Side-chain replacements in a nanobody against a DUF4286 family protein

The target is a DUF4286 family protein from a Flavobacteriales bacterium.

Target sequence: MIVYNVSCSVDKSIIKDWLKWIIENHIPEILSCSRFIEAKIYRVVSSKENDITYAIAYKCHNIKDLHHYQANFALDLQKKHLDKFGEKVFCFRTVLEEINIKK

Starting nanobody, numbered sequentially along the chain: QVQLVESGGGPVEAGGSLRLSCAASGRTDSIYAMAWFRQAPGKEREFLSVLVWSSGTTSIADSVKGRFTMSRDPAKITVYLQMNGLKPEDTAVYYCAAKSNPGGDNPFRSRAYDDWGQGTQVTVSS

This is the structural model for those sequences.
Amino acid sequence: MIVYNVSCSVDKSIIKDWLKWIIENHIPEILSCSRFIEAKIYRVVSSKENDITYAIAYKCHNIKDLHHYQANFALDLQKKHLDKFGEKVFCFRTVLEEINIKK
Amino acid sequence: QVQLVESGGGPVEAGGSLRLSCAASGRTDSIYAMAWFRQAPGKEREFLSVLVWSSGTTSIADSVKGRFTMSRDPAKITVYLQMNGLKPEDTAVYYCAAKSNPGGDNPFRSRAYDDWGQGTQVTVSS
Repeated sequence: MIVYNVSCSVDKSIIKDWLKWIIENHIPEILSCSRFIEAKIYRVVSSKENDITYAIAYKCHNIKDLHHYQANFALDLQKKHLDKFGEKVFCFRTVLEEINIKK
Repeated sequence: QVQLVESGGGPVEAGGSLRLSCAASGRTDSIYAMAWFRQAPGKEREFLSVLVWSSGTTSIADSVKGRFTMSRDPAKITVYLQMNGLKPEDTAVYYCAAKSNPGGDNPFRSRAYDDWGQGTQVTVSS
């Protein structure tokens, strides 16, 4: 399994609007056009008041499915996010491969 | 590493057109995206356009939409920036950049890019 993780640092002035849009619009749009089979969103637990970060984990079966999203849809969806929130959100993307834990 | 060589800059009168080229060499099989940025004196580098190499999909900055278009020649591993209706405000050094990692920062930001060309000067006279 492959996890495409998007970590977003969000300005506190827009958290409510950003969360509403990300959950109700952006994540559903990504799931509808891609081969991701699920998405989960997490808030990073931090002691720093201005350190507000969310992680959005998109799961797919293999790297080929992720490459399909990146080649055909990622650019447009990233532009929509940037156009709406600008520099008040900074996102960093990583690709993770699940490694089986042996018993 | 990817080496990038820009060409096609120079002086042009307002209302005129230029076509910039950026030829890539080296580890070109690793290219995810190529982009054009520009930097005017005393200003930060400004995003202009990006092309995803595998699909040819592009995005153009709103500030130049309708005037600038980006394209590629896969055989030459080259991207182009067609610039029409040029204005004195378009005077800048124009940079080509390549991004090998589809992760990281978004492709609309200069820090997302691993390799950069030397730049080509575009000067638009009134």

Every structure here is a prediction, and every effect on binding is judged from those computed complexes rather than measured.

The first mutant carries S55H, in CDR2 of the nanobody. In the starting design, which serves as the parent, S55 lies against the target's helical residue A71 and hydrogen-bonds to its backbone. The modelled interface deteriorates sharply. The mutant cannot be placed on the target with confidence, so there are no new contacts to interpret. A plausible inference is that serine's short hydroxyl fits close to the helix, where an imidazole ring lacks room.

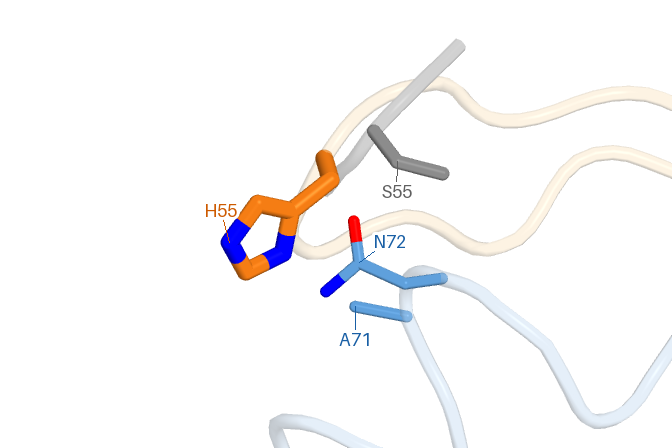
S55H near target A71 and N72, with the old side chain gray, the new one orange and the target's residues blue. Only one of the repeated predictions is pictured each time, with dashes for its possible hydrogen bonds; the discussion ignores those that don't recur across predictions.

N106E changes a CDR3 asparagine that only grazes the target's Q78, C91 and R93. The replacement is predicted to be beneficial. E106 lies along R93, a strand residue, and forms a salt bridge with it. Nearby, the binder's D105 gains contact with target F92, while S55 and P107 lose their packing against A71 and L75, respectively. Glutamate is longer than asparagine and negatively charged, which probably turns a loose approach to the arginine into a useful pairing. This mutant becomes the parent.

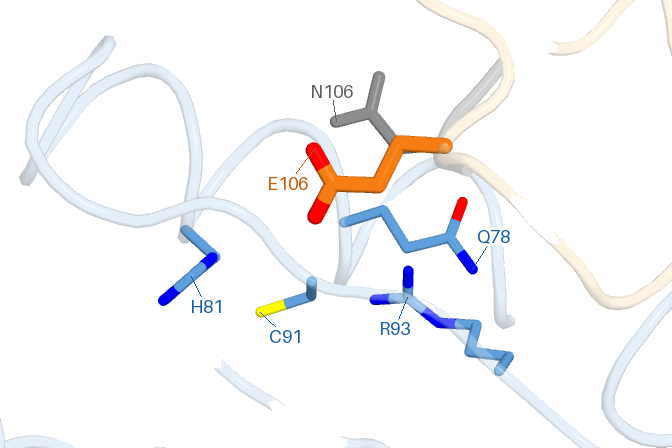
N106E with target Q78, H81, C91 and R93.

Also in CDR3, P102I replaces a proline that rests against target Q70. The mutant performs about as well as the parent in silico. I102 hydrogen-bonds to Q70 through its backbone and reaches target V95. Elsewhere in the binder, S55 and T57 gain contacts with A71 and P107 with L75, but V52 loses its packing on A71 and D105 on F90. Removing proline frees a backbone NH, yet the gains and losses appear to cancel. The parent keeps P102.

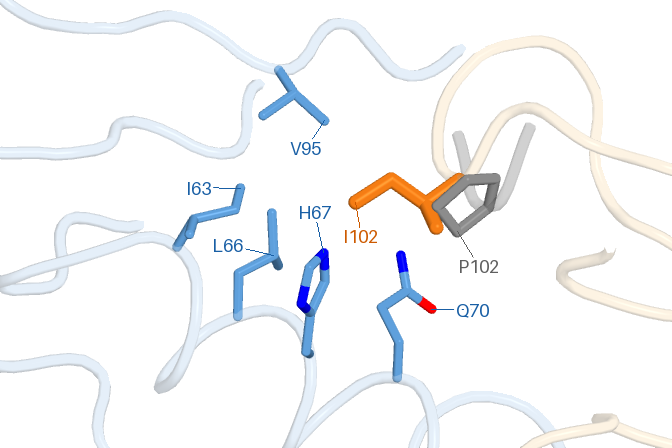
P102I with target I63, L66, H67, Q70 and V95.

G103N adds a side chain at the next position, where glycine makes only glancing contact with target Q70 and R93. Here the modelled interface improves. N103 forms a hydrogen bond to Q70, and the other contacts are preserved. An amide can both donate and accept hydrogen bonds, so it suits a glutamine partner, and this added bond is the likely source of the gain. The new parent carries N103 together with E106.

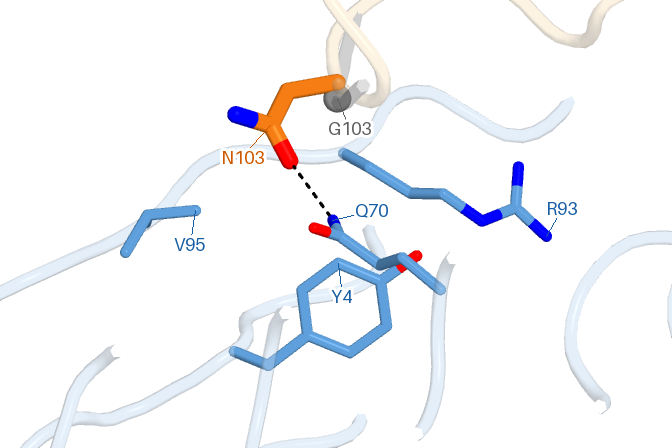
G103N with target Y4, Q70, R93 and V95.

The G104L mutant alters a CDR3 glycine whose backbone is hydrogen-bonded to the backbone of target R93. It underperforms the parent by a wide margin in silico. L104 packs against target F92, but the backbone bond disappears and the binder's D105 loses its own contact with F92. S55 regains its packing on A71. Leucine beside phenylalanine looks attractive on paper, but the side chain seems to disturb the loop's close fit against the strand. Glycine stays.

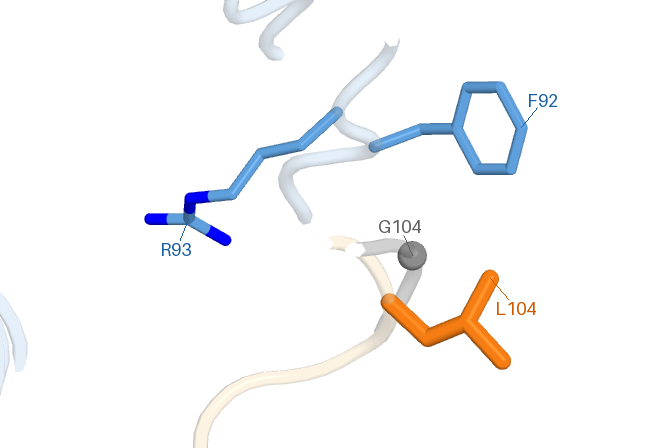
G104L beside target F92 and R93.

In CDR2, V50M lengthens a side chain that packs against L75 on the target's helix. This replacement is predicted to be strongly deleterious, and it is not kept. No reliable binding arrangement emerges. Methionine is hydrophobic like valine, so the difficulty is more likely one of shape: a longer chain may not fit where the compact valine already meets L75.

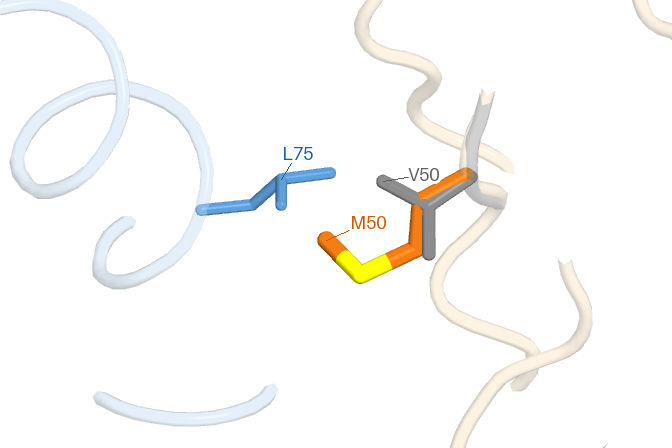
V50M, superimposed on the parent's pose, with target L75.

G104D returns to the glycine that pairs with the backbone of target R93, this time introducing a short acidic side chain. The modelled interface deteriorates, though less than with leucine. D104 keeps the backbone hydrogen bond and touches F92, while D105 again loses its contact with that ring. Both replacements thus take F92 from the neighboring residue, and the one that also breaks the backbone bond fares worse. The position appears to favor having no side chain, and the parent retains G104.

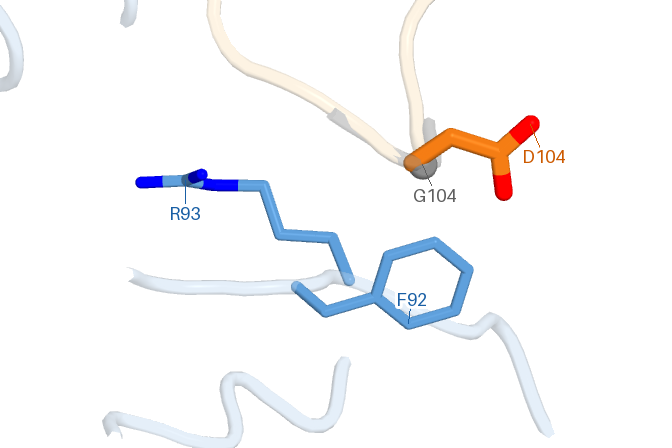
G104D beside target F92 and R93.

T57I concerns a CDR2 threonine that lightly brushes target A71, N72 and L75. In silico, the mutant falls far short of the parent and is set aside. The prediction settles on no dependable complex. Isoleucine keeps threonine's branched shape but exchanges the hydroxyl for more hydrocarbon, which may suit this spot poorly. The parent's faint contacts do not explain so large an effect.

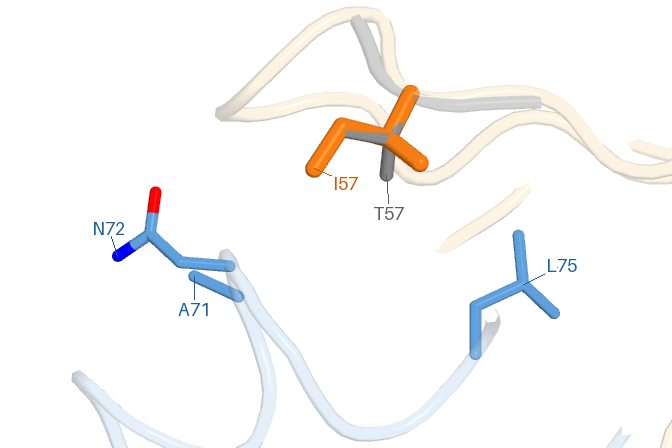
T57I, superimposed on the parent's pose, with target A71, N72 and L75.

P107L replaces a CDR3 proline that is only just in contact with target L75 and Q78. The result is a large deterioration of the modelled interface. L107 touches the same residues just as lightly, and the real changes occur elsewhere. The binder's Y32 and N103 lose their hydrogen bonds at Q70, P102 no longer rests on it, and N103 shifts to target T94 and the backbone of V95. Proline restricts the backbone, so it probably holds CDR3 in a shape that engages Q70. It remains in the parent.

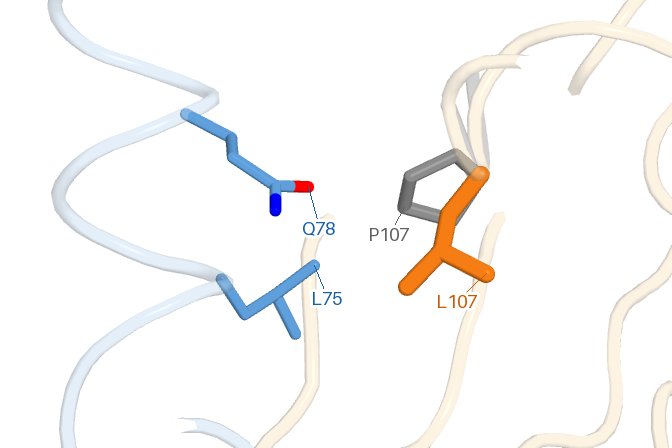
P107L with target L75 and Q78.

With S55E, a glutamate takes the place of the CDR2 serine that hydrogen-bonds to the backbone of target A71. The change is predicted to be highly deleterious, and it leaves the position of the nanobody uncertain. A carboxylate cannot donate a hydrogen bond to a backbone carbonyl as a hydroxyl can. Histidine and glutamate differ in charge but are both larger than serine, which suggests that small size matters here. S55 is retained.

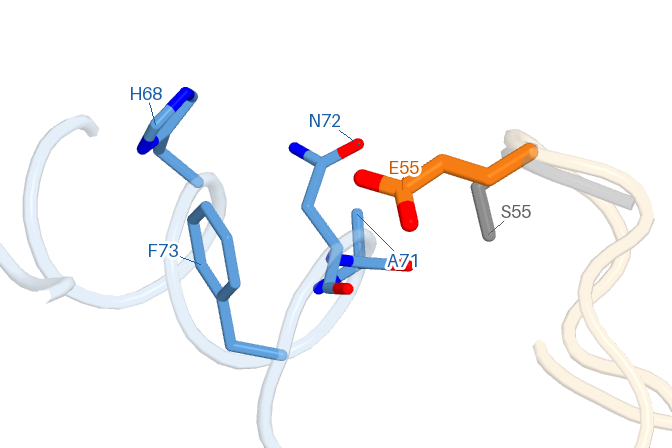
S55E, superimposed on the parent's pose, with target H68, A71, N72 and F73.

F108M changes the CDR3 phenylalanine that lies across L75, Q78, K79 and L82 on the target's helix. The mutant underperforms the parent in silico. M108 contacts the same residues. In addition, the binder's P107 packs on L75, and R109 gains a salt bridge to target E87 and a hydrogen bond to the backbone of V89. The contacts alone therefore do not account for the decline. A broad, rigid ring may cover this patch better than a thin, flexible chain. The parent keeps F108.

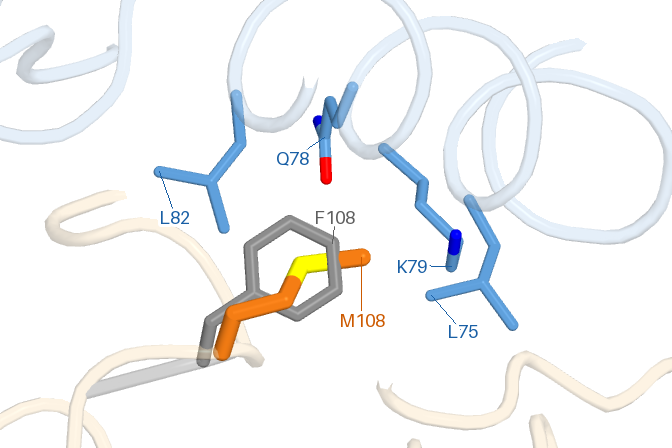
F108M with target L75, Q78, K79 and L82.

T58Y puts an aromatic ring at a CDR2 position where threonine scarcely reaches target L75. The replacement is predicted to be neutral. Y58 skims L75 and D76 without forming a firm contact with either. The position probably lies at the rim of the interface, where extra bulk is tolerated but contributes little. The parent is unchanged.

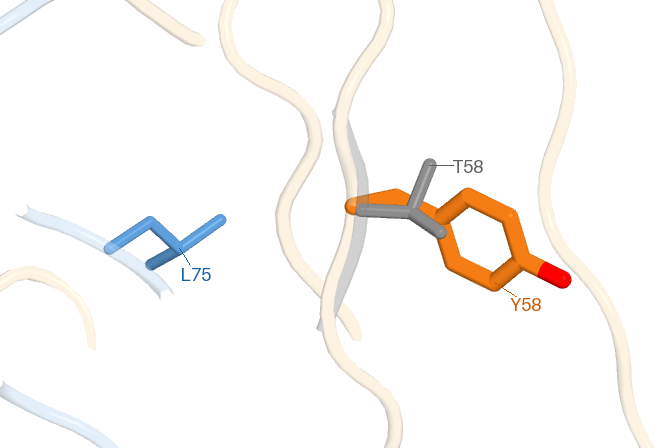
T58Y with target L75.

V50L tries another aliphatic residue in place of the CDR2 valine that packs on target L75. The modelled interface deteriorates severely, and no credible docked arrangement is found. Leucine is only one carbon larger than valine, but its branch sits farther from the backbone. Together with the methionine result, this suggests a tight space that calls for a short side chain. V50 stays.

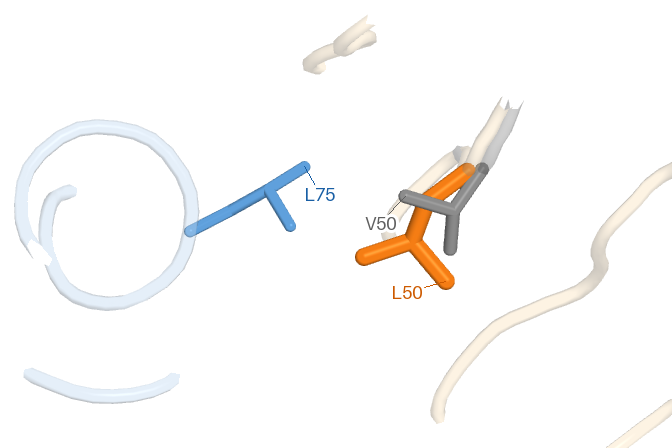
V50L, superimposed on the parent's pose, with target L75.

F108V shrinks the CDR3 residue that covers target L75, Q78, K79 and L82. This mutant underperforms drastically in silico, with no trustworthy complex to inspect. Phenylalanine, methionine and valine now fall in order of decreasing size and decreasing predicted performance. Valine is presumably too short to span the patch, which methionine can still reach. Phenylalanine is kept.

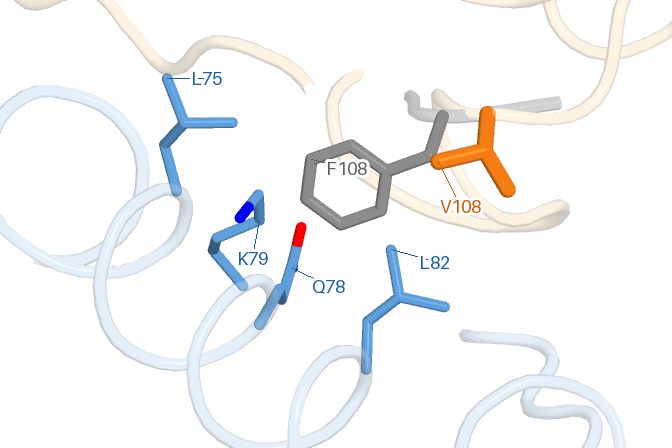
F108V, superimposed on the parent's pose, with target L75, Q78, K79 and L82.

In CDR1, Y32S replaces a tyrosine that packs against target Q70 and hydrogen-bonds to its backbone. The predicted effect is strongly deleterious. S32 makes no consistent contact with the target. The binder's P102 and N103 also release Q70, N103 moves to T94 and the backbone of V95, and D105 leaves F92, although S55 regains its packing on A71. Serine has a hydroxyl but lacks the ring that carries it to the target. The shift resembles that seen with P107L, suggesting that Y32 also helps hold CDR3 at Q70. The parent retains tyrosine.

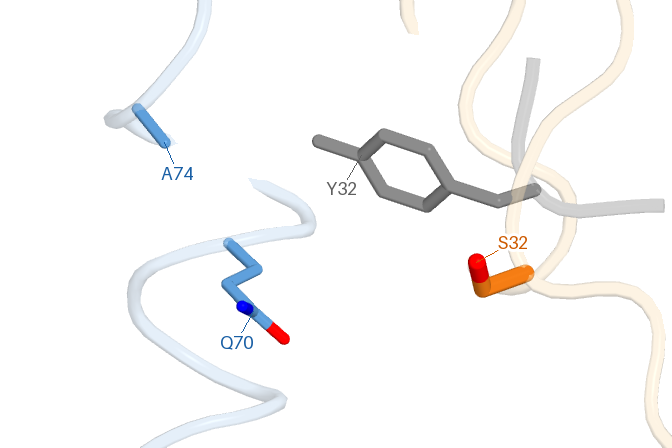
Y32S with target Q70 and A74.

T57K revisits the CDR2 threonine that lightly touches target A71, N72 and L75. The mutant outperforms the parent in silico. K57 forms a salt bridge with target D76, a residue threonine does not contact. Lysine is long, unbranched and positively charged, so it can probably reach past the nearby helix surface to the aspartate, which isoleucine cannot do. The contrast suggests that charge and reach help here, rather than bulk alone. This replacement is carried forward.

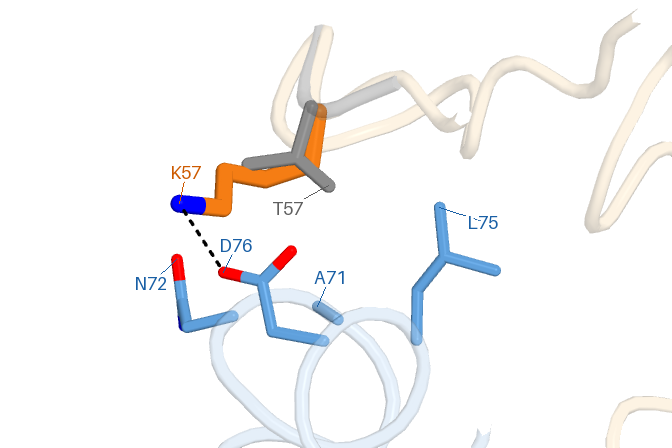
T57K with target A71, N72, L75 and D76.

The best design combines N106E, G103N and T57K. Its complex is predicted with confidence, and it far outperforms the starting nanobody in silico.

Final sequence: QVQLVESGGGPVEAGGSLRLSCAASGRTDSIYAMAWFRQAPGKEREFLSVLVWSSGKTSIADSVKGRFTMSRDPAKITVYLQMNGLKPEDTAVYYCAAKSNPNGDEPFRSRAYDDWGQGTQVTVSS

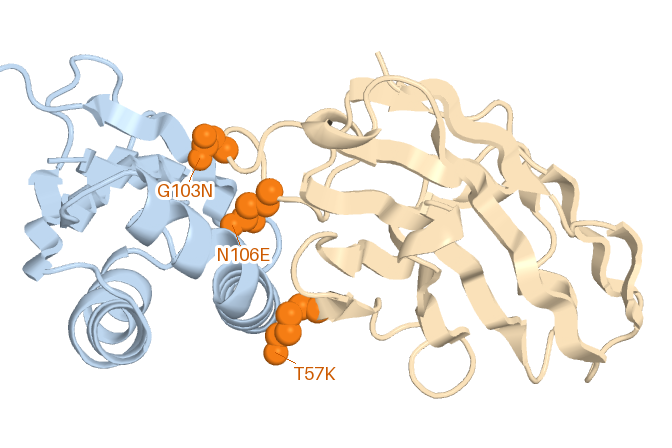
The whole final complex, with the target pale blue, the binder pale orange and the side chains that differ from the start as orange spheres.

Against this target, the predictions favor a closely fitted hydrophobic center on the helix around L75. The binder needs a compact valine at position 50 and a large side chain at 108, with phenylalanine the best of those tried. V52 and S59 also pack here, though neither was varied. A small serine at 55 suits the backbone of target A71. At target Q70, the models favor tyrosine at binder position 32 and asparagine at 103, with P107 apparently supporting the loop from a distance. Glycine at 104 lets CDR3 pair with the target's backbone at R93 while D105 rests on F92.

Around this center, the predicted gains come from giving lightly engaged positions a polar partner: binder E106 for target R93, N103 for Q70 and K57 for D76. The final model also has untested salt bridges from binder D62 to target K79 and from R109 to E87, although D62 sits near the like-charged D83. Positions 58 and 102 tolerate the replacements tried without predicted benefit. The predictions argue against enlarging positions 50, 55 or 104, shrinking 32 or 108, placing isoleucine at 57, or exchanging the proline at 107 for leucine.